The target is a bacterial methylated-DNA--protein-cysteine methyltransferase, an enzyme that repairs DNA by moving a stray methyl group onto one of its own cysteines.

Target sequence: MERVIIKTPLGNTLIEGDHLGVSSISTKNISEEISTKIPNVLAEAVKQLQEYFDGSRKKFTFPIHLKGTEFQKKVWKSLLEIPFGKTTSYLEQSKKIGNTKAIRAIASANGKNPLSIVVPCHRVIGSDGSLTGFASGLWRKKWLLEHESPSPQQKLF

The binder is a 67-residue minibinder with three helices.

Starting sequence: QLSENYTMAELVIMFGEAMDDLDEGNEGALKVLIYINKLADRYPNFDKAYRLYKTDRDAFVEFVKQQ

The two are predicted to dock like this:
């Protein structure tokens, strides 16, 4: 298991993985200092995340390794289908999973997403447009949504 | 217990415990969560109460007292 800490607009960001792929991306409560060396197995993930944040990348292609229960993995895989710049509702997510009766369990599993940014749980919002249930904090969810938005408003202004 | 007269606070706690079971790989907990999800629709404040339960237990206690 290799790890690297990079600086992003969301704060210090911890990336963990091995030869099977990236298994964790965390942005909240990362107090460790930025790494001076990037492990070879994480180099592509770091590059693609930097490109995402500079605005030149909309889709990630490096290997990921989702670790969790079968229910969790089913929920997180449904998130990967939500395109950059689009949002969906918790209800629509539950329909895609095929279990609308479990919508609250699905929403709770979204909050346990192990790969922030790359598994795009930030793209799921309340049906009224509200920003709820984001494990890394609502300001990070708002930042990511604005970053991906086709809105004419620019974050620099 | 076969009663459908659970309070909002009881359902929130039961939901949290069943989510812990599901997260530990007990797939049978999903049936319990589906049942609670149906009952939770009776309480407009269920989702807010559950967020407080997870993040701030004292705020949860105060919130459910006011309901």
């Amino acid at each position: 298991m290799e790890r690297v800490i990079i600086k992003t607009p969301l704060g210090n960001t911890l990336i963990e993985g091995d030869h099977l792929g990236v298994s964790s991306i965390s942005t909240k409560n990362i107090s460790e200092e930025i790494s001076t060396k990037i492990p070879n197995v994480l180099a592509e993930a770091v590059k693609q995340l930097q490109e995402y944040f500079d605005g030149s990348r909309k889709k990630f292609t490096f290997p990921i390794h989702l670790k969790g229960t079968e229910f969790q993995k089913k929920v997180w895989k449904s998130l990967l289908e939500i395109p950059f710049g689009k949002t969906t509702s918790y209800l629509e997510q539950s329909k895609k999973i095929g279990n609308t009766k479990a919508i609250r369990a699905i929403a709770s599993a979204n909050g346990k997403n192990p790969l922030s940014i790359v598994v795009p749980c930030h793209r799921v919002i309340g049906s009224d447009g509200s920003l709820t249930g984001f494990a890394s904090g609502l300001w990070r969810k708002k930042w990511l949504l604005e970053h991906e938005s086709p809105s004419p408003q620019q974050k620099l202004f | 217990q076969l009663s459908e007269n659970y309070t909002m606070a009881e359902l929130v706690i039961m939901f949290g415990e069943a989510m812990d079971d599901l997260d530990e790989g007990n797939e049978g907990a999903l049936k319990v969560l589906i049942y609670i999800n149906k009952l939770a629709d009776r309480y407009p404040n269920f989702d807010k109460a559950y967020r407080l339960y997870k993040t701030d237990r004292d705020a949860f206690v105060e919130f459910v007292k006011q309901q």

The site spans two mostly helical stretches of the target, Thr69 to Gln72 and Asn99 to Lys112, which mix hydrophobic surface with positively charged side chains. All structures and binding effects here are computed, not measured. Each variant is built on and compared with the reference, meaning the best design so far.

## Variant 1: Lys31 and Arg51

What happens with glutamate in place of both Lys31 and Arg51 in the binder?

Prediction: The pair is predicted to impair binding. Lys31, in helix 2, has no steady target contact, and Arg51, in helix 3, only grazes the target's Thr132. Yet reversing both charges leaves no reliable binding pose, which such sparse contacts do not explain.

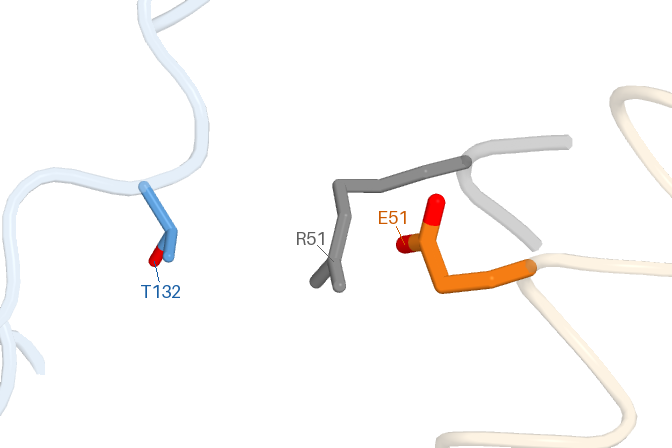
Glutamate in place of Arg51 near Thr132, with the old side chain gray, the new one orange and target residues blue. Each close-up shows one of several predicted models, with close polar atoms joined by dashes; the text goes by what most predictions agree on, which may be fewer bonds.

## Variant 2: Ala40

How does the binder fare with serine in place of Ala40?

Prediction: It is predicted to bind far worse. Ala40, in helix 2, rests against the target's Arg104, and with serine the complex becomes uncertain. A polar hydroxyl may be a poor fit where a plain methyl group sits.

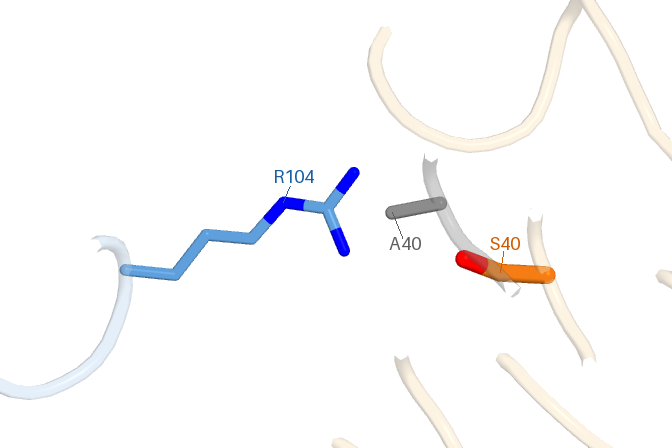
Serine in place of Ala40, beside the target's Arg104.

## Variant 3: Ala40 again

What about leucine in place of Ala40?

Prediction: This is predicted to impair binding too, though less severely. Leucine keeps the position nonpolar but adds bulk, and no dependable pose emerges. Together with serine, it suggests that the spot against the target's Arg104 suits something both small and nonpolar.

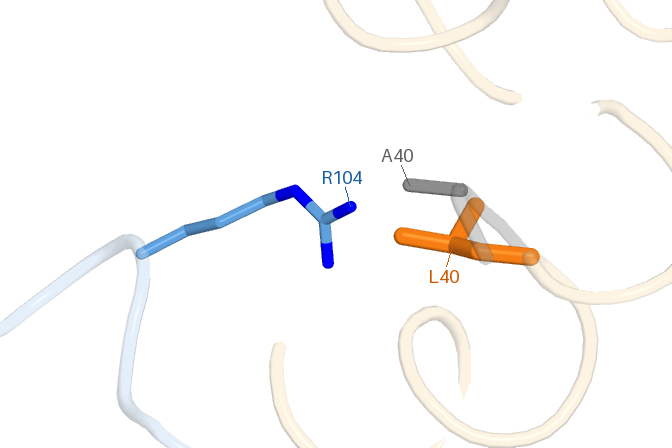
Leucine in place of Ala40, beside the target's Arg104.

## Variant 4: Leu30 and Asp41

What follows from glutamate in place of both Leu30 and Asp41?

Prediction: Binding is predicted to be much worse. In helix 2, Leu30 lies against the target's Phe71, and Asp41 forms a salt bridge with its Arg104. The variant has no clear placement. Charge beside an aromatic ring could be responsible, as could lengthening the salt-bridging side chain.

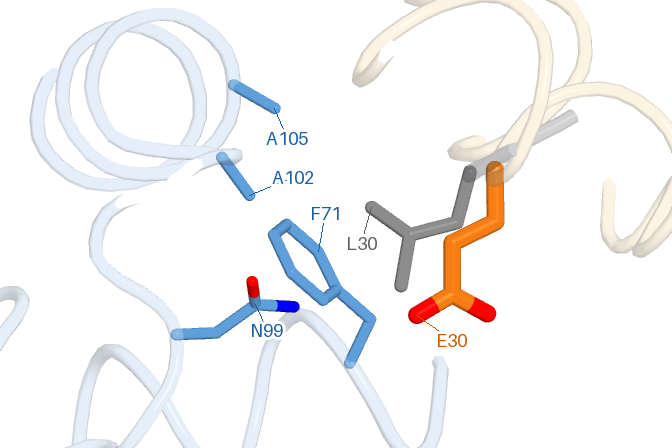
Glutamate in place of Leu30, overlaid on the reference pose near the target's Phe71, Asn99, Ala102 and Ala105.

## Variant 5: Asp41 and Asp47

How do isoleucine in place of Asp41 and glutamate in place of Asp47 work out?

Prediction: Together they are predicted to impair binding severely. Both aspartates form salt bridges with the target's Arg104, from helices 2 and 3. Isoleucine removes one charge and glutamate extends the other's reach, so either might account for the loss of a trustworthy pose.

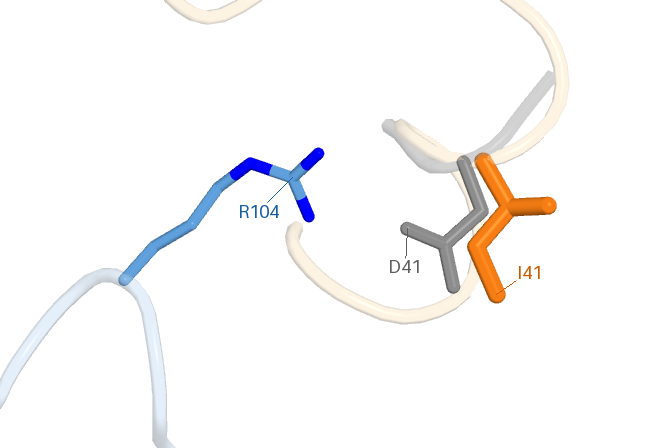
Isoleucine in place of Asp41, overlaid on the reference pose beside the target's Arg104.

## Variant 6: Glu27

What is the effect of aspartate in place of Glu27?

Prediction: The variant is predicted to bind far worse. Glu27, in helix 2, only brushes the target's Thr69, Glu70 and Phe71, too little to explain why the docking becomes unreliable. Aspartate keeps the charge but is shorter and generally less favorable in helices, which may matter here.

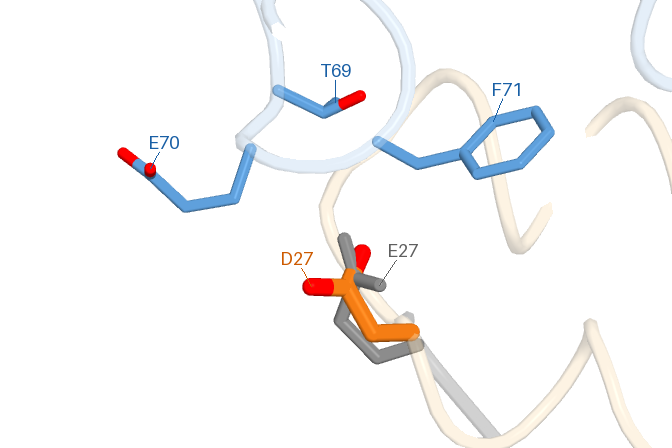
Aspartate in place of Glu27, near the target's Thr69, Glu70 and Phe71.

## Variant 7: Lys54

What does glutamine in place of Lys54 do?

Prediction: It is predicted to improve binding, and this variant becomes the reference. Neither side chain at this helix 3 position touches the target steadily, so contacts offer no explanation. Shedding a positive charge might help near a positively charged site.

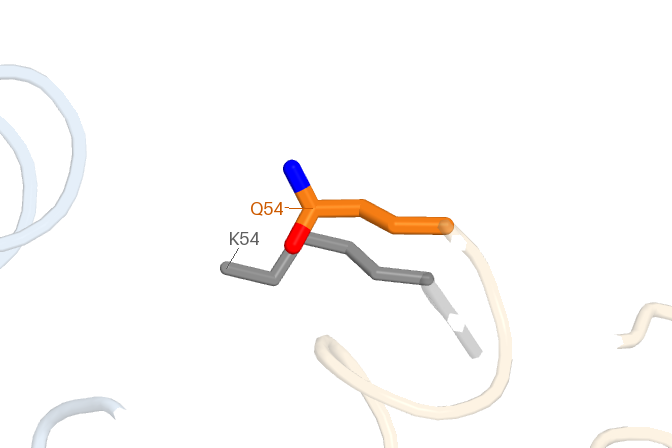
Glutamine in place of Lys54, with no target residue close enough to draw.

## Variant 8: Phe46

How does tyrosine in place of Phe46 compare?

Prediction: The binder is predicted to bind worse. Either ring packs against the target's Arg104 from helix 3, and the binder's Phe15 even gains a contact with the target's Ala105. Perhaps the added hydroxyl is awkward to accommodate; an extra contact need not mean a better design.

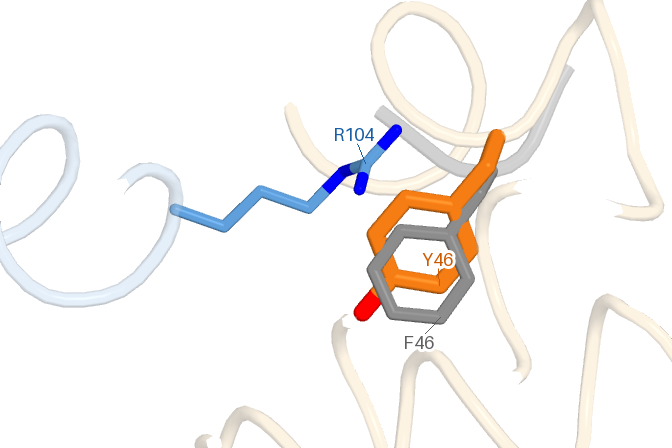
Tyrosine in place of Phe46, beside the target's Arg104.

## Variant 9: Phe15 and Asp47

What comes of threonine in place of Phe15 and histidine in place of Asp47?

Prediction: A large loss of binding is predicted. Phe15, in helix 1, lies against the target's Arg104, while Asp47 pairs with its charge. The variant gives up both a broad ring and an acid, plausibly explaining its uncertain position, though their effects cannot be separated.

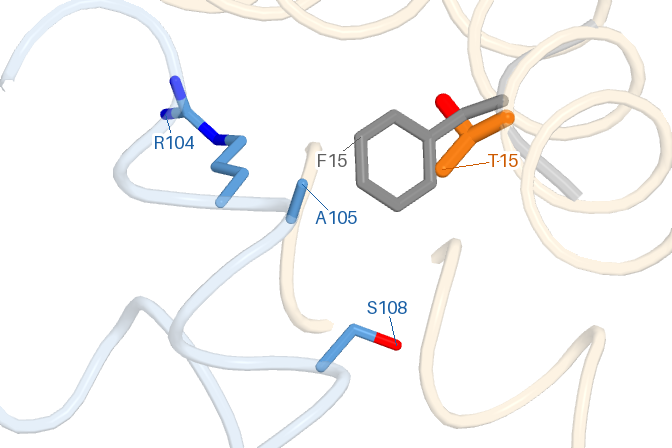
Threonine in place of Phe15, overlaid on the reference pose near the target's Arg104, Ala105 and Ser108.

## Variant 10: Asn37 and Asp41

What happens with tyrosine in place of Asn37 and tryptophan in place of Asp41?

Prediction: This combination is predicted to bind much worse. From helix 2, Asn37 hydrogen-bonds to the target's backbone at Lys101 and Arg104, and also packs against and hydrogen-bonds to that arginine's side chain. Asp41 adds its salt bridge. Two bulky rings probably cannot reproduce this polar network, and no convincing complex results.

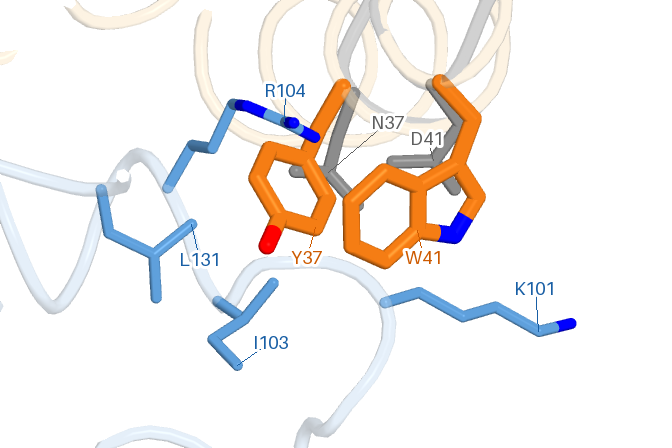
Tyrosine in place of Asn37 and tryptophan in place of Asp41, overlaid on the reference pose near the target's Lys101, Ile103, Arg104 and Leu131.

## Variant 11: Leu30 and Leu33

How does the binder respond to phenylalanine in place of Leu30 and arginine in place of Leu33?

Prediction: Binding is predicted to suffer badly. These helix 2 leucines cover the target's Phe71 and Ala105, respectively, and without them the pose is in doubt. Phenylalanine may crowd the patch, while arginine brings charge to a nonpolar contact.

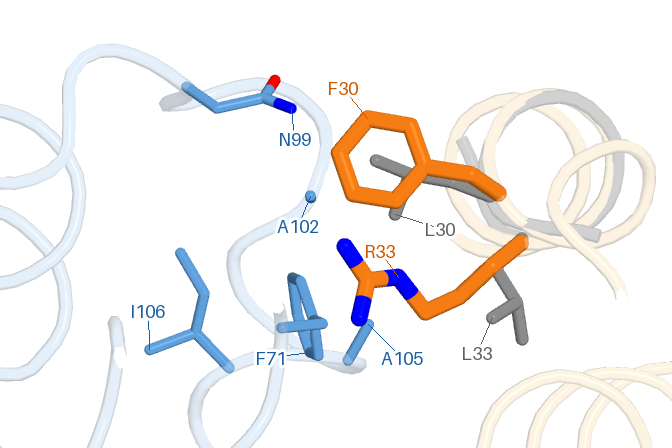
Phenylalanine in place of Leu30 and arginine in place of Leu33, overlaid on the reference pose near the target's Phe71, Ala102 and Ala105.

## Variant 12: Tyr6

What changes with threonine in place of Tyr6?

Prediction: The substitution is predicted to improve binding greatly, and it joins Gln54 in the new reference. This loop position makes no steady target contact before or after. Any benefit is presumably indirect, perhaps through how the binder's first helix begins or packs.

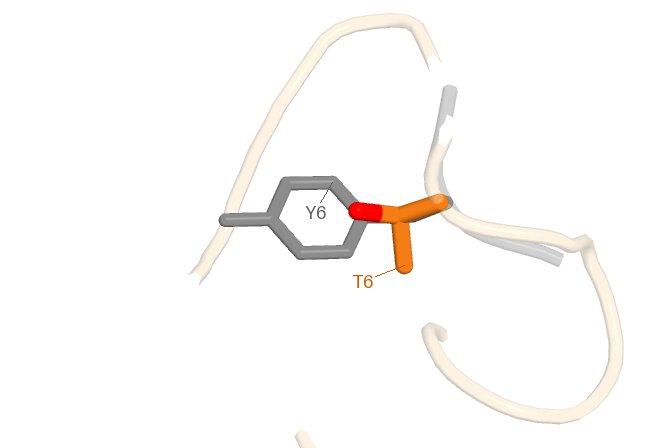
Threonine in place of Tyr6, with no target residue close enough to draw.

## Variant 13: Leu30 and Arg51

What about phenylalanine in place of Leu30 with glutamate in place of Arg51?

Prediction: The variant is predicted to bind far worse. In the reference, Leu30 meets the target's Phe71, and Arg51 skims its Gly133, Phe134 and Ala135. The new complex cannot be modelled with confidence. Both substitutions have appeared in other losing pairs, but neither is tested alone.

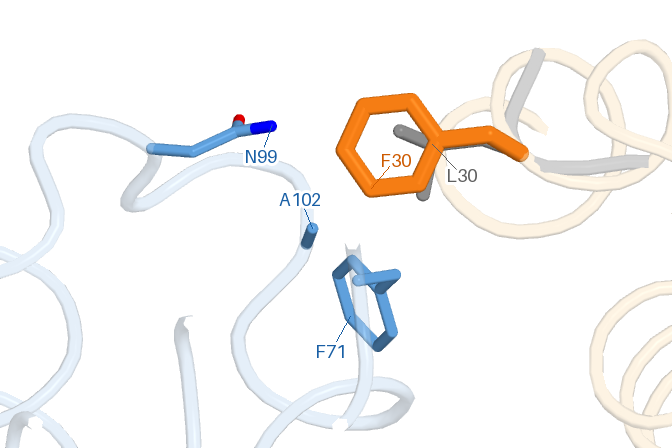
Phenylalanine in place of Leu30, overlaid on the reference pose near the target's Phe71, Asn99 and Ala102.

## Variant 14: Leu22

What is the result of tryptophan in place of Leu22?

Prediction: Tryptophan is predicted to impair binding sharply. Leu22 nestles against the target's Phe71 from helix 1, whereas the variant finds no reliable fit. Both side chains are hydrophobic, so size and shape are the likely problem.

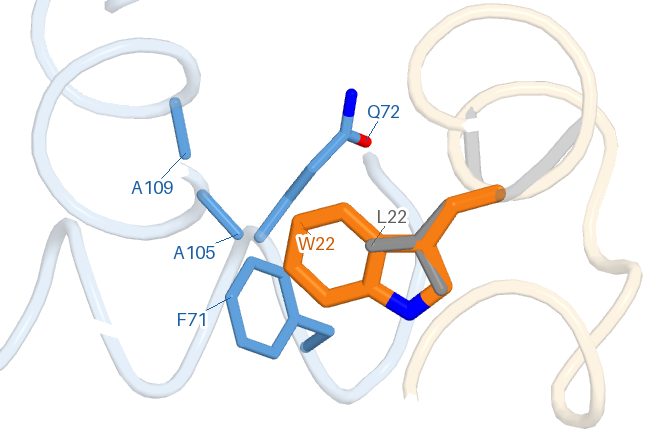
Tryptophan in place of Leu22, overlaid on the reference pose near the target's Phe71, Gln72, Ala105 and Ala109.

## Variant 15: Tyr43 and Arg51

How do histidine in place of Tyr43 and threonine in place of Arg51 fare?

Prediction: The pair is predicted to bind better, and both substitutions enter the reference. Loop position 43 has no steady target contact with either residue, and threonine drops Arg51's light touch on the target's Gly133 to Ala135. The contacts do not explain the gain, and neither substitution can take sole credit.

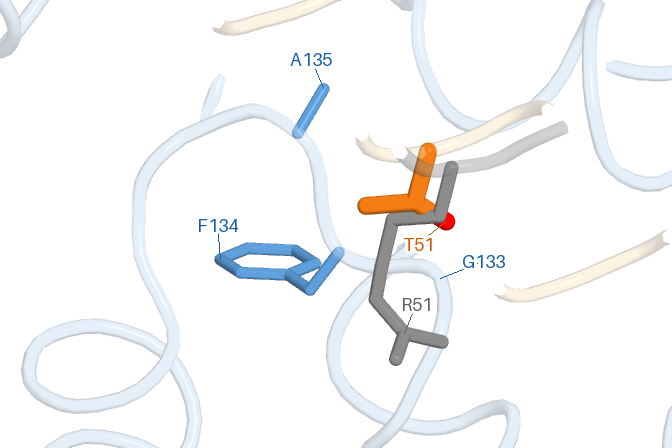
Threonine in place of Arg51, near the target's Gly133, Phe134 and Ala135.

## Variant 16: Ala40 and Asp47

What follows from arginine in place of Ala40 and isoleucine in place of Asp47?

Prediction: Much worse binding is predicted. Ala40 packs against the target's Arg104, and Asp47 forms a salt bridge with it. Adding a bulky positive neighbor while removing a negative one probably makes that arginine unwelcome, and the pose becomes uncertain.

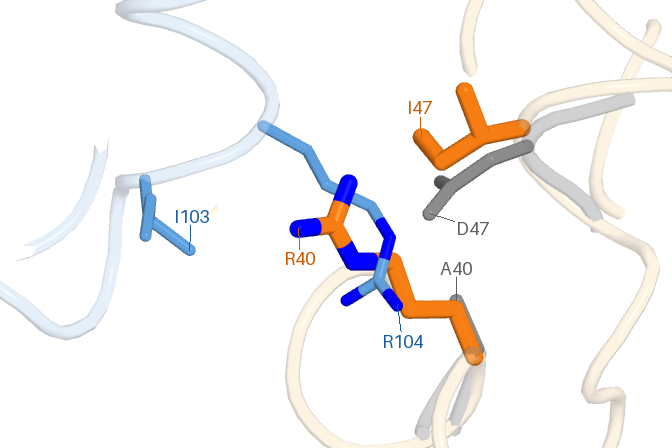
Arginine in place of Ala40 and isoleucine in place of Asp47, overlaid on the reference pose near the target's Ile103 and Arg104.

## Variant 17: Phe15

What does arginine in place of Phe15 do?

Prediction: It is predicted to impair binding severely. The ring that lies against the target's Arg104 gives way to a flexible, positive side chain, and no dependable complex appears. Lost packing and charge repulsion may both contribute.

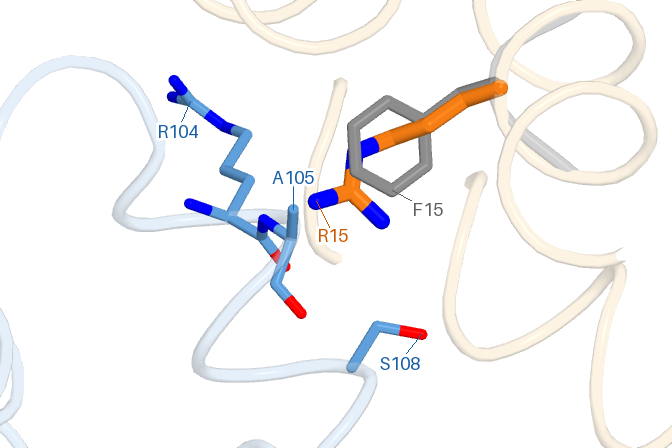
Arginine in place of Phe15, overlaid on the reference pose near the target's Arg104, Ala105 and Ser108.

## Variant 18: Phe15 and Asp23

What happens with leucine in place of Phe15 and arginine in place of Asp23?

Prediction: The binder is predicted to bind far worse, with no clear placement. Asp23, in helix 1, hydrogen-bonds to the target's Gln72 and forms a salt bridge with its Lys112. Arginine could repel that lysine, while leucine offers the target's Arg104 no flat ring.

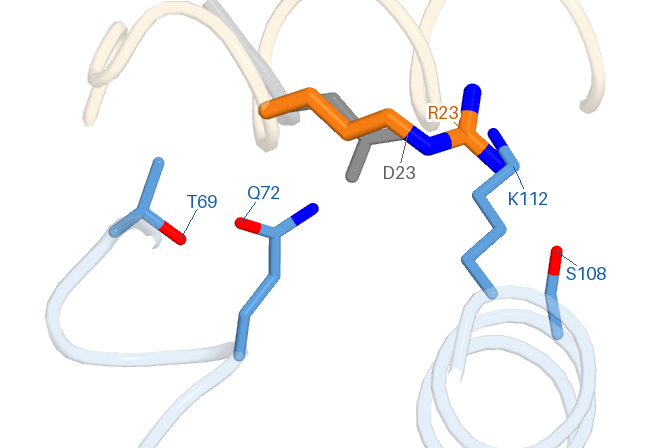
Arginine in place of Asp23, overlaid on the reference pose near the target's Thr69, Gln72, Ser108 and Lys112.

## Variant 19: Phe15 again

How does tyrosine in place of Phe15 compare?

Prediction: This too is predicted to impair binding greatly. The ring survives, but a reliable pose does not. Given the other substitutions here, the space beside the target's Arg104 seems to suit phenylalanine's particular shape and nonpolar tip.

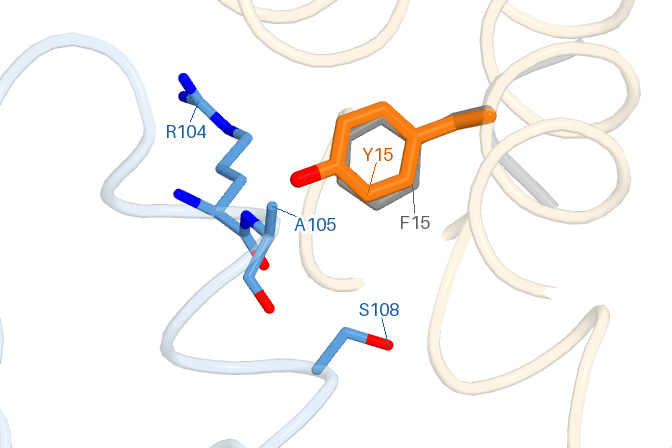
Tyrosine in place of Phe15, overlaid on the reference pose near the target's Arg104, Ala105 and Ser108.

## What the target wants

The best design is variant 15, carrying Thr6, His43, Thr51 and Gln54. It has a confidently modelled interface and is predicted to bind far better than the start.

Final sequence: QLSENTTMAELVIMFGEAMDDLDEGNEGALKVLIYINKLADRHPNFDKAYTLYQTDRDAFVEFVKQQ

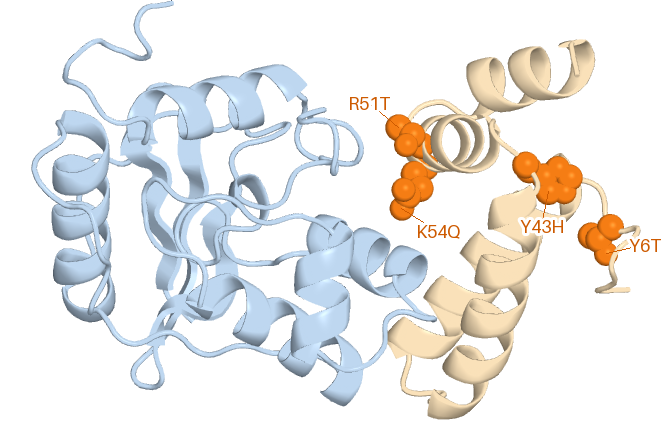
The final complex, with the target pale blue, the binder pale orange and side chains that differ from the start as orange spheres.

The predictions favor a binder that surrounds the target's Arg104: phenylalanines at 15 and 46, a small nonpolar alanine at 40, asparagine at 37 for hydrogen bonds, and aspartates at 41 and 47 for salt bridges. They also favor leucines at 22 and 30 against the target's Phe71, leucine at 33 against its Ala105, and aspartate at 23 for its Gln72 and Lys112. The evidence for positions 23, 30, 33, 37, 41 and 47 comes only from paired substitutions. The binder's Met19 and Ile34 complete the nonpolar face but are untested.

The predictions discourage extra bulk, added hydroxyls or positive charge in this core, and also shortening the binder's Glu27 at the rim. Every predicted gain comes from positions with little or no target contact, so the favored approach is to preserve the interface and explore the rest of the binder.